Target: Putative 60S ribosomal protein L31, from Oxymonadida.

Target sequence: MVKGTAQPKKKIQRRDKGPKAIELTIHLHKALHDTQFKKRANRAIKTIRGRAKKLLRTRDVRIDPQVNGYVWKNGIRNVPNRIRVRFERKINDKEDAKDKYFVEVKFLDVKSFHNLKSKRAEVSSK

Starting minibinder sequence: QSFRELFRKFMAAAQGMSLEQTVQLAKDMVDSLKAAGETNSESYEHFESYYEYLLDEYEEAMRAQQ

Co-folded model of the target and the binder:
């Protein structure tokens, strides 16, 4: 049964609003071209963060520790070529939050990147 | 000890901590490595870089919330 099969609203809405999740593969090796060896892991994370900010339109991006564990596991220079991540945009419940939403970036441990495409996924319940 | 092993132990110790707490733990470890005279090791270079990355992450998080 599908609780969410009905449209969330009767008229419109296609604006990019509300909770949302996207899974995608990020090609770190391309983003790290010409990056100093001492900065490659840091740049990899900044690349991931930038994609989340662009796709989900918030500056409040929180990198899950498992992502750090994957990217940094072999030190500064030996960054994996690719990473599969899940971006989850959630409503920011803090009273004084400047951004209405925040994004958690979660690591997806996949056996192969073959034929993995970007896809929308369901956000964890608030 | 190698960076891989040091980092694995750090990540285990930081499990469940907030970003702010994790940054403080990383700073404490950098200070400890300095006090032990290990600043010329490859492990120190990698881990100190990780601490700097965490600090940047924390500052970015604070700007996004302000």
């Amino acid at each position: 049964m599908v609780k969410g099969t009905a449209q969330p609203k009767k008229k419109i809405q296609r604006r990019d609003k509300g909770p949302k999740a996207i899974e995608l593969t990020i090609h770190l090796h391309k983003a790290l071209h010409d990056t100093q060896f001492k900065k490659r892991a840091n740049r990899a994370i900044k690349t991931i963060r930038g994609r989340a900010k662009k796709l989900l339109r918030t500056r409040d991006v929180r990198i899950d520790p498992q992502v750090n564990g994957y990217v940094w596991k072999n030190g500064i220079r030996n960054v994996p070529n690719r990473i599969r991540v899940r971006f989850e945009r959630k409503i920011n419940d803090k009273e004084d939050a400047k951004d209405k939403y925040f994004v958690e970036v979660k690591f997806l441990d996949v056996k192969s990147f073959h034929n993995l495409k970007s896809k929308r996924a369901e956000v964890s319940s608030k | 000890q190698s960076f891989r092993e040091l980092f694995r132990k750090f990540m285990a110790a930081a499990q469940g901590m907030s970003l702010e707490q994790t940054v403080q733990l990383a700073k404490d470890m950098v200070d400890s490595l300095k006090a032990a005279g290990e600043t010329n090791s490859e492990s120190y270079e990698h881990f100190e870089s990780y601490y700097e990355y965490l600090l940047d992450e924390y500052e970015e998080a604070m700007r996004a919330q302000q």

Every structure and binding outcome here comes from a computed prediction of the interface, and none has been measured.

## Variant 1: Ser49Leu + Glu60Asp

With Ser49Leu + Glu60Asp, both in the binder's third helix, predicted affinity falls sharply. In the starting design, Ser49 rests against target Ile76 and Glu60 forms a salt bridge with target Lys53. The variant has no reliably modelled position on the target, and this pair alone cannot show which mutation is responsible. Neither is kept.

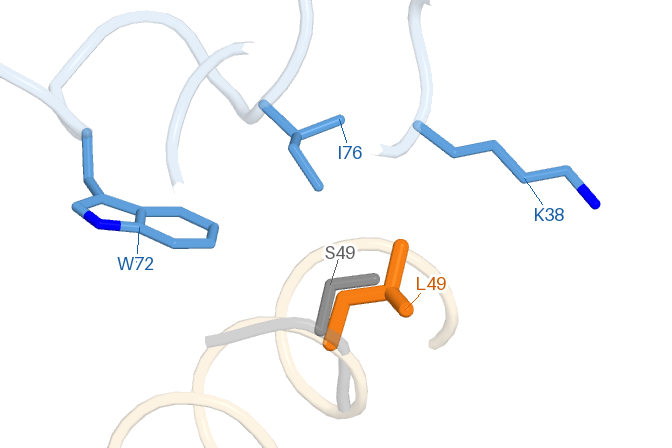
Ser49Leu, with the old side chain in gray, the new one in orange, and target Lys38, Trp72 and Ile76 in blue. The close-ups each come from a single predicted structure, whose polar contacts are dashed; the discussion ignores those that don't recur across predictions.

## Variant 2: Gln65His + Gln66Trp

Gln65His + Gln66Trp, at the binder's C-terminus, leaves computed binding about the same. Position 65 trades a glancing contact with target Lys98 for a backbone hydrogen bond to target Lys94. Position 66 loses its backbone hydrogen bond to Lys98, and the tryptophan finds no lasting partner. The starting design stays.

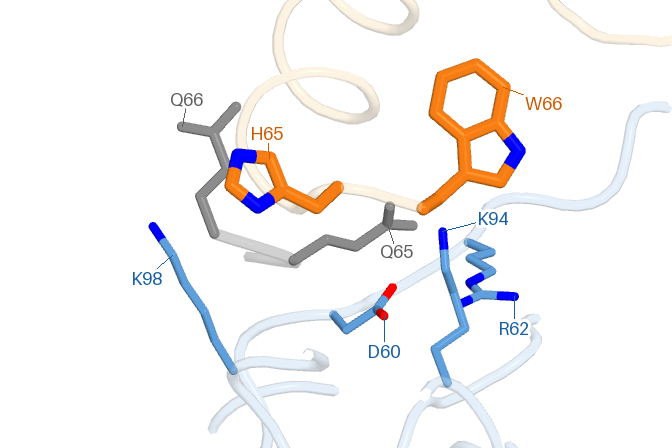
Gln65His + Gln66Trp with target Asp60, Arg62, Lys94 and Lys98.

## Variant 3: Ser49Leu

Ser49Leu alone sends computed binding far down. With leucine replacing the small serine beside target Ile76, the binder again cannot be placed with confidence. This mutation is enough to reproduce the loss in variant 1, perhaps because the starting interface cannot accommodate the extra bulk. It is dropped.

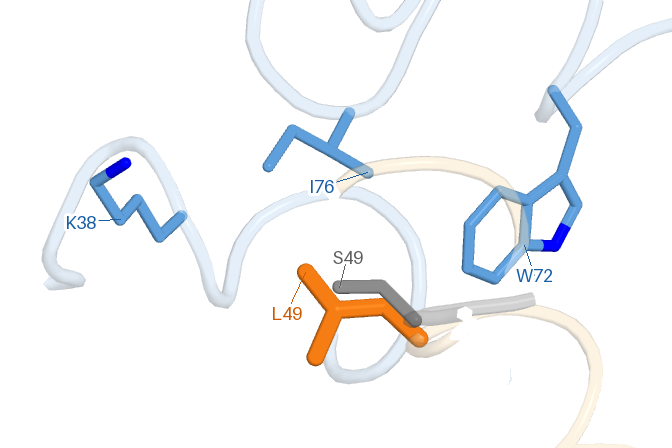
Ser49Leu beside target Lys38, Trp72 and Ile76.

## Variant 4: Tyr53Phe

Predicted affinity rises with Tyr53Phe, in helix 3. The tyrosine lies against target Asn42, Ile45, Asn68 and Trp72 and hydrogen-bonds to Asn68. Phenylalanine gives up that bond and the Asn42 contact but keeps the rest of the packing. The site probably values the nonpolar ring more than the hydroxyl, which is costly to remove from water. This becomes the best design so far.

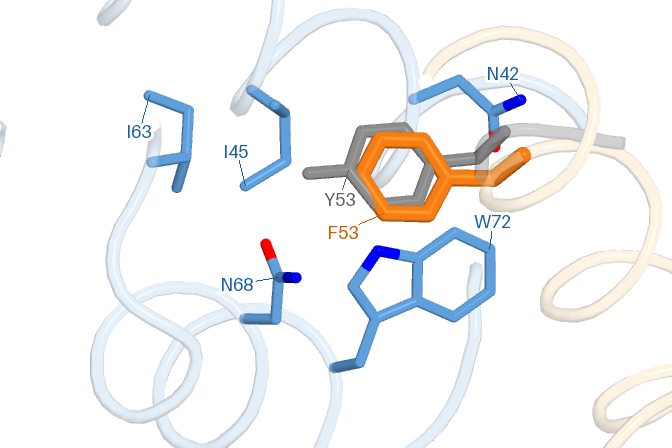
Tyr53Phe among target Asn42, Ile45, Ile63, Asn68 and Trp72.

## Variant 5: Phe53Arg

Phe53Arg makes predicted affinity fall steeply. The ring that met target Ile45, Asn68 and Trp72 is gone, and no dependable binding arrangement emerges. A flexible, positive side chain is likely a poor match for a largely nonpolar patch on a target rich in lysine and arginine. Phe53 stays.

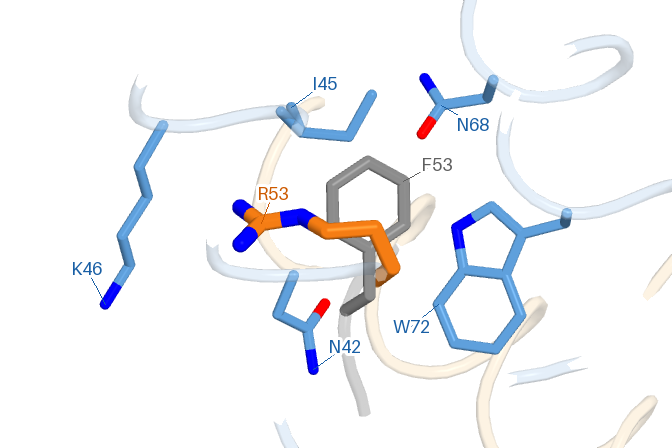
Phe53Arg with target Asn42, Ile45, Lys46, Asn68 and Trp72.

## Variant 6: His46Phe + Glu57Gln

Computed binding goes up with His46Phe + Glu57Gln, both in helix 3. His46 touches target Gly75 and hydrogen-bonds to the backbone of target Ile76, whereas Phe46 sits against Gly75 and target Trp72. Position 57 exchanges a salt bridge with target Arg49 for a hydrogen bond to target Asn68.

Nearby, binder Glu45 and Ser49 gain contact with Ile76 and Phe53 with target Asn42, while binder Glu42 loses its salt bridge to target Arg77. Either the added aromatic packing or the new hydrogen bond could explain the gain, and their effects are not separated. Both mutations are carried forward.

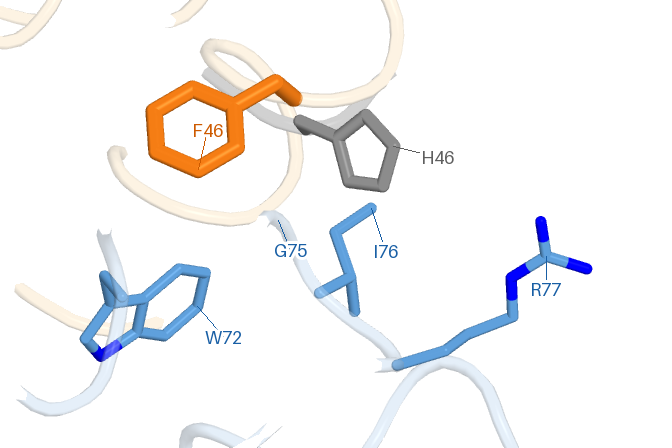
His46Phe with target Trp72, Gly75, Ile76 and Arg77.

## Variant 7: Phe53Trp

Phe53Trp brings a large fall in predicted affinity. Phenylalanine fits among target Asn42, Ile45, Asn68 and Trp72, but with tryptophan the binder's placement becomes uncertain. The double ring is probably too large, so being aromatic is not enough here. The mutation is dropped.

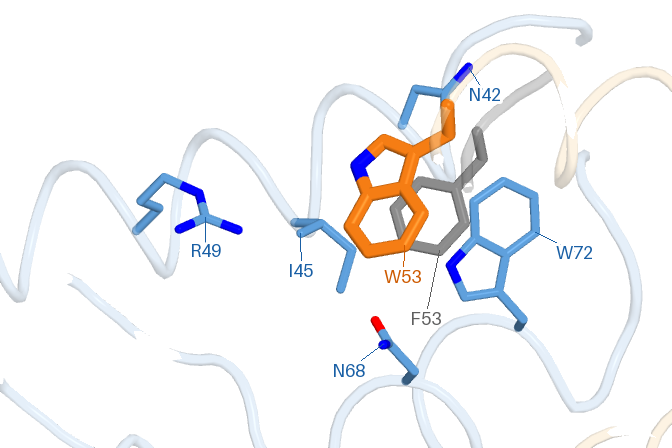
Phe53Trp with target Asn42, Ile45, Arg49, Asn68 and Trp72.

## Variant 8: Ser49Leu

On the best design so far, Ser49Leu leaves predicted affinity essentially unchanged. Leucine keeps serine's contacts with target Trp72 and Ile76 and also reaches target Lys38. The mutations adopted since variant 3 may have anchored or adjusted helix 3 enough to tolerate it, a reminder that a mutation's effect depends on its background. Ser49 is retained.

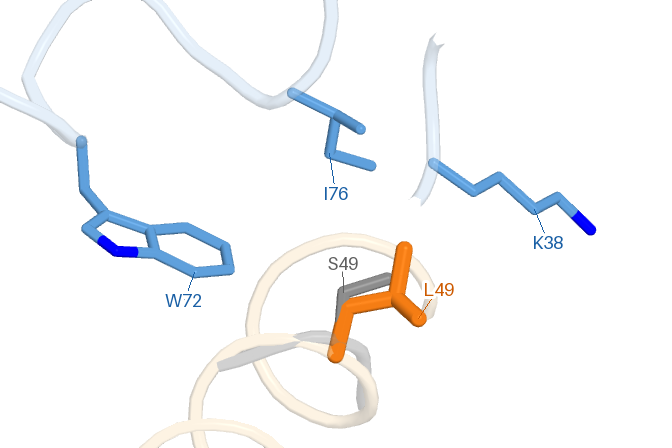
Ser49Leu near target Lys38, Trp72 and Ile76.

## Variant 9: Tyr50Phe

With Tyr50Phe, in helix 3, computed binding goes down. Both rings lie against target Trp72, so the contacts do not explain the loss. Removing a hydroxyl helps at binder position 53 but hurts one helical turn away, and Tyr50 stays.

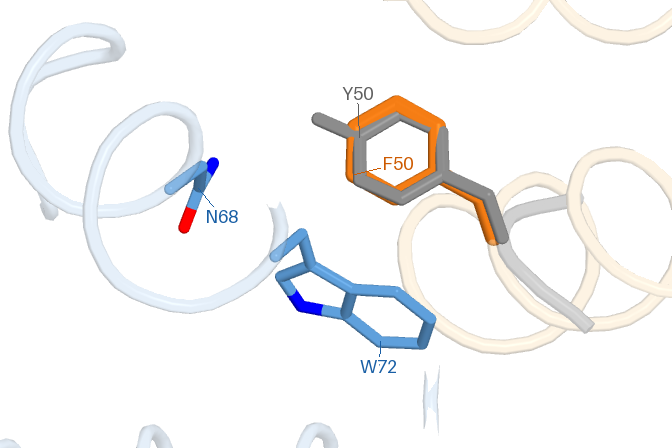
Tyr50Phe beside target Asn68 and Trp72.

## Variant 10: Gln57Arg

Predicted affinity falls sharply with Gln57Arg. The hydrogen bond to target Asn68 disappears, and the new positive charge sits close to target Arg49. Binder Glu60 also loses its contact with Arg49 and its salt bridge to target Lys53. Charge repulsion plausibly disturbs this stretch of helix 3. Gln57 is kept.

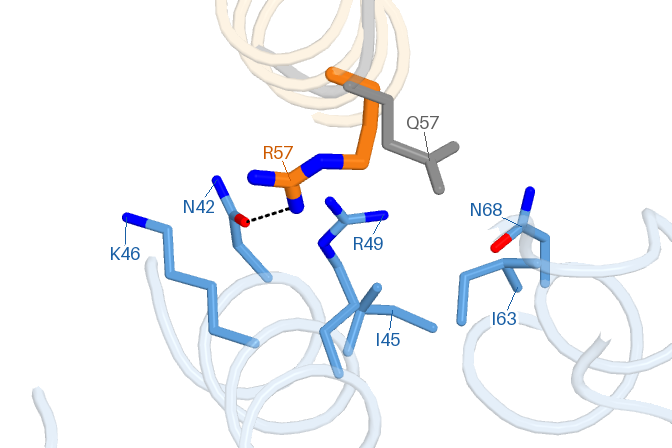
Gln57Arg with target residues including Ile45, Lys46, Arg49 and Asn68.

## Variant 11: Phe3Arg

Phe3Arg, in helix 1, makes little difference to computed binding. Packing against target Asn74 and Gly75 gives way to hydrogen bonds from binder Arg3 and Arg4 to the backbone of target Lys73. The polar contacts seem to compensate for the lost ring, but the mutation is not adopted.

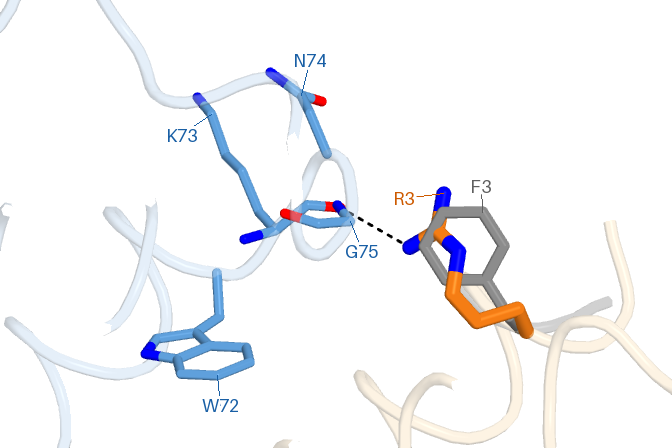
Phe3Arg with target Trp72, Lys73, Asn74 and Gly75.

## Variant 12: Ala61Tyr

With Ala61Tyr, late in helix 3, predicted affinity rises. Alanine has no consistent contact with the target, while tyrosine reaches target Arg62, and binder Gln65 gains a hydrogen bond to target Asp60. Aromatic rings pair well with arginine's flat, charged group, and the gain probably comes from extending the interface. This is now the best design so far.

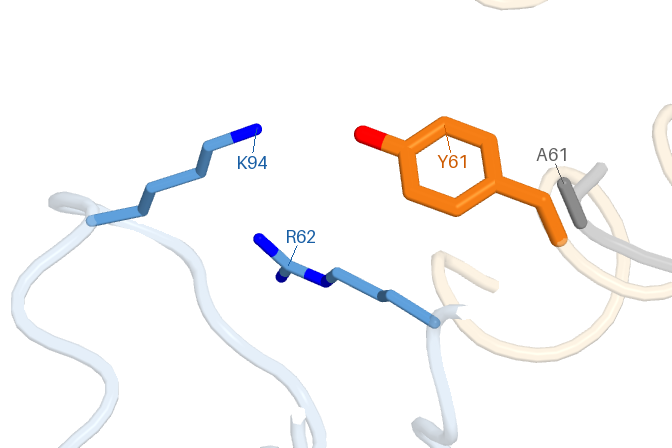
Ala61Tyr with target Arg62 and Lys94.

## Variant 13: Phe3Arg

Computed binding holds level when Phe3Arg is made alongside Tyr61. Arg3 keeps the contact with target Asn74 but not Gly75, and it and binder Arg4 again hydrogen-bond to the backbone of target Lys73. This position appears to accept either kind of interaction. Phe3 remains.

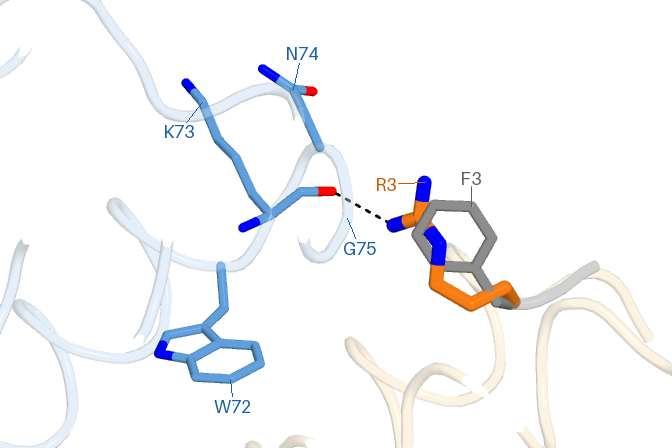
Phe3Arg near target Trp72, Lys73, Asn74 and Gly75.

## Variant 14: Ser49Leu + Phe53Met

Ser49Leu + Phe53Met gives about the same predicted affinity. Leu49 still meets target Trp72 and Ile76, and Met53 touches the same residues as phenylalanine. Binder Tyr50 and Gln57 gain packing with target Asn68 and Ile45, respectively, and binder Asp56 hydrogen-bonds to target Asn42. Nonpolar, flexible methionine can apparently fill the ring's space, at least alongside Leu49. Neither mutation is carried forward.

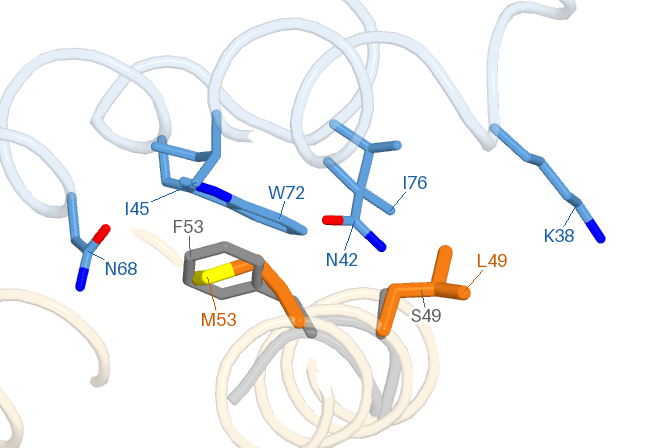
Ser49Leu + Phe53Met with target Lys38, Asn42, Ile45, Asn68, Trp72 and Ile76.

## Variant 15: Glu38Lys

Glu38Lys reverses a charge in a binder loop, and computed binding hardly moves. Neither side chain makes a stable contact with the target, which likely explains the indifference. Glu38 stays.

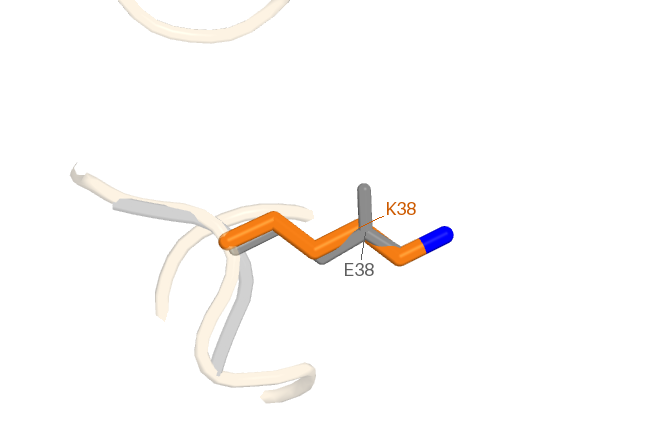
Glu38Lys, with no target residue near enough to be drawn.

## Variant 16: Phe7Leu

Phe7Leu, in helix 1, drives computed binding far down. Phenylalanine spans target Gly69, Trp72 and Lys73, whereas leucine reaches only Lys73. The binder shifts, so its Phe3 and Arg4 lose their contacts with target Asn74 and its Met11 leaves target Pro65. The broad ring probably seats helix 1 by filling the space over the glycine. Phe7 is retained.

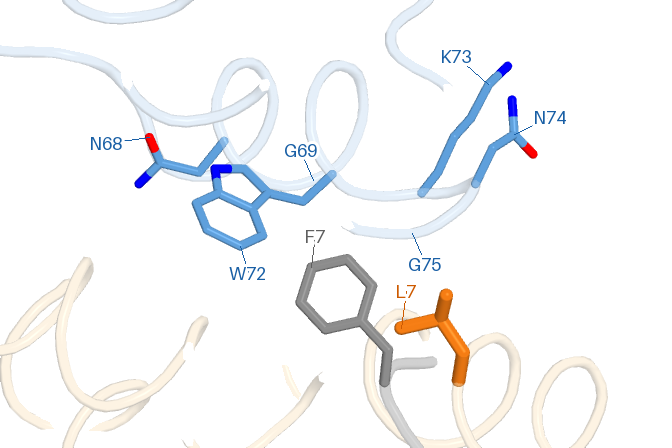
Phe7Leu with target residues including Gly69, Trp72, Lys73 and Asn74.

## Variant 17: Arg63Lys

Predicted affinity is steady with Arg63Lys, near the end of helix 3. Arginine has no regular target partner, and lysine only grazes target Arg59. Binder Asp56 swaps a salt bridge with target Lys46 for a hydrogen bond to target Asn42. Position 63 looks peripheral, and the mutation is not kept.

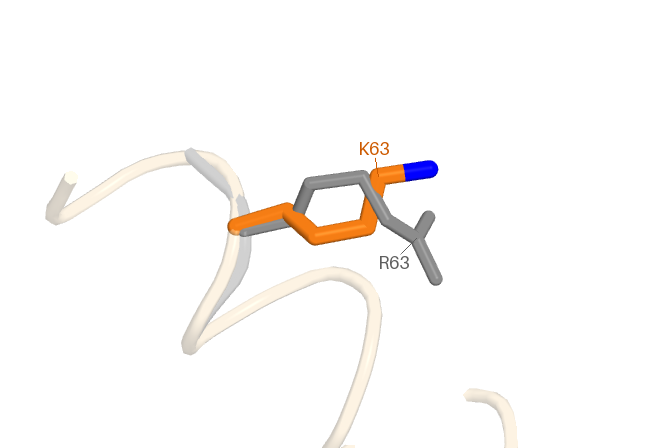
Arg63Lys, with no target residue close enough to appear.

## Variant 18: Ala64Phe

Ala64Phe produces no clear change in computed binding. Alanine already touches target Asp60, and phenylalanine adds target Arg59, while binder Tyr50 gains contact with target Asn68. Meanwhile, binder Arg4, Phe53 and Asp56 lose their respective contacts with target Asn74, Asn42 and Lys46. The gains and losses may cancel, and Ala64 stays.

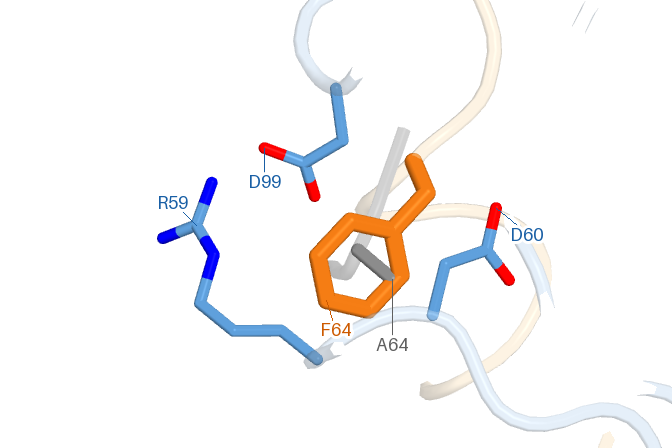
Ala64Phe with target Arg59, Asp60 and Asp99.

## The final design

The best design overall is variant 12, carrying His46Phe + Tyr53Phe + Glu57Gln + Ala61Tyr. Its predicted affinity is far above that of the starting design, and its interface is modelled with confidence.

Final sequence: QSFRELFRKFMAAAQGMSLEQTVQLAKDMVDSLKAAGETNSESYEFFESYYEFLLDQYEEYMRAQQ

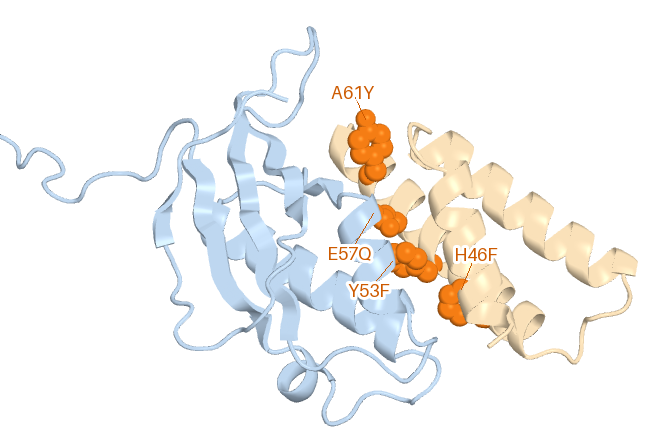
The whole final complex, with the target in pale blue, the binder in pale orange, and side chains that differ from the start as orange spheres.

## What this target wants from a binder

The predictions favor a cluster of aromatic side chains around target Trp72, supplied by binder Phe7, Phe46, Tyr50 and Phe53. Position 7 does much better with phenylalanine than leucine, and position 50 prefers tyrosine to phenylalanine. Position 53 suits a nonpolar side chain of about phenylalanine's size, with methionine tolerated alongside Leu49.

Farther along helix 3, the favored design places neutral Gln57 at target Asn68, although its benefit is seen only together with Phe46. Binder Asp56 and Glu60 pair with target Lys46 and Lys53, and Tyr61 extends the interface to target Arg62. The mutations tried at binder positions 3, 38 and 63 to 66 make little predicted difference.

The predictions argue against arginine or tryptophan at binder position 53 and against arginine at position 57, next to target Arg49. Serine is the safer choice at binder position 49, where leucine is very costly in the starting design and brings no gain in the later ones.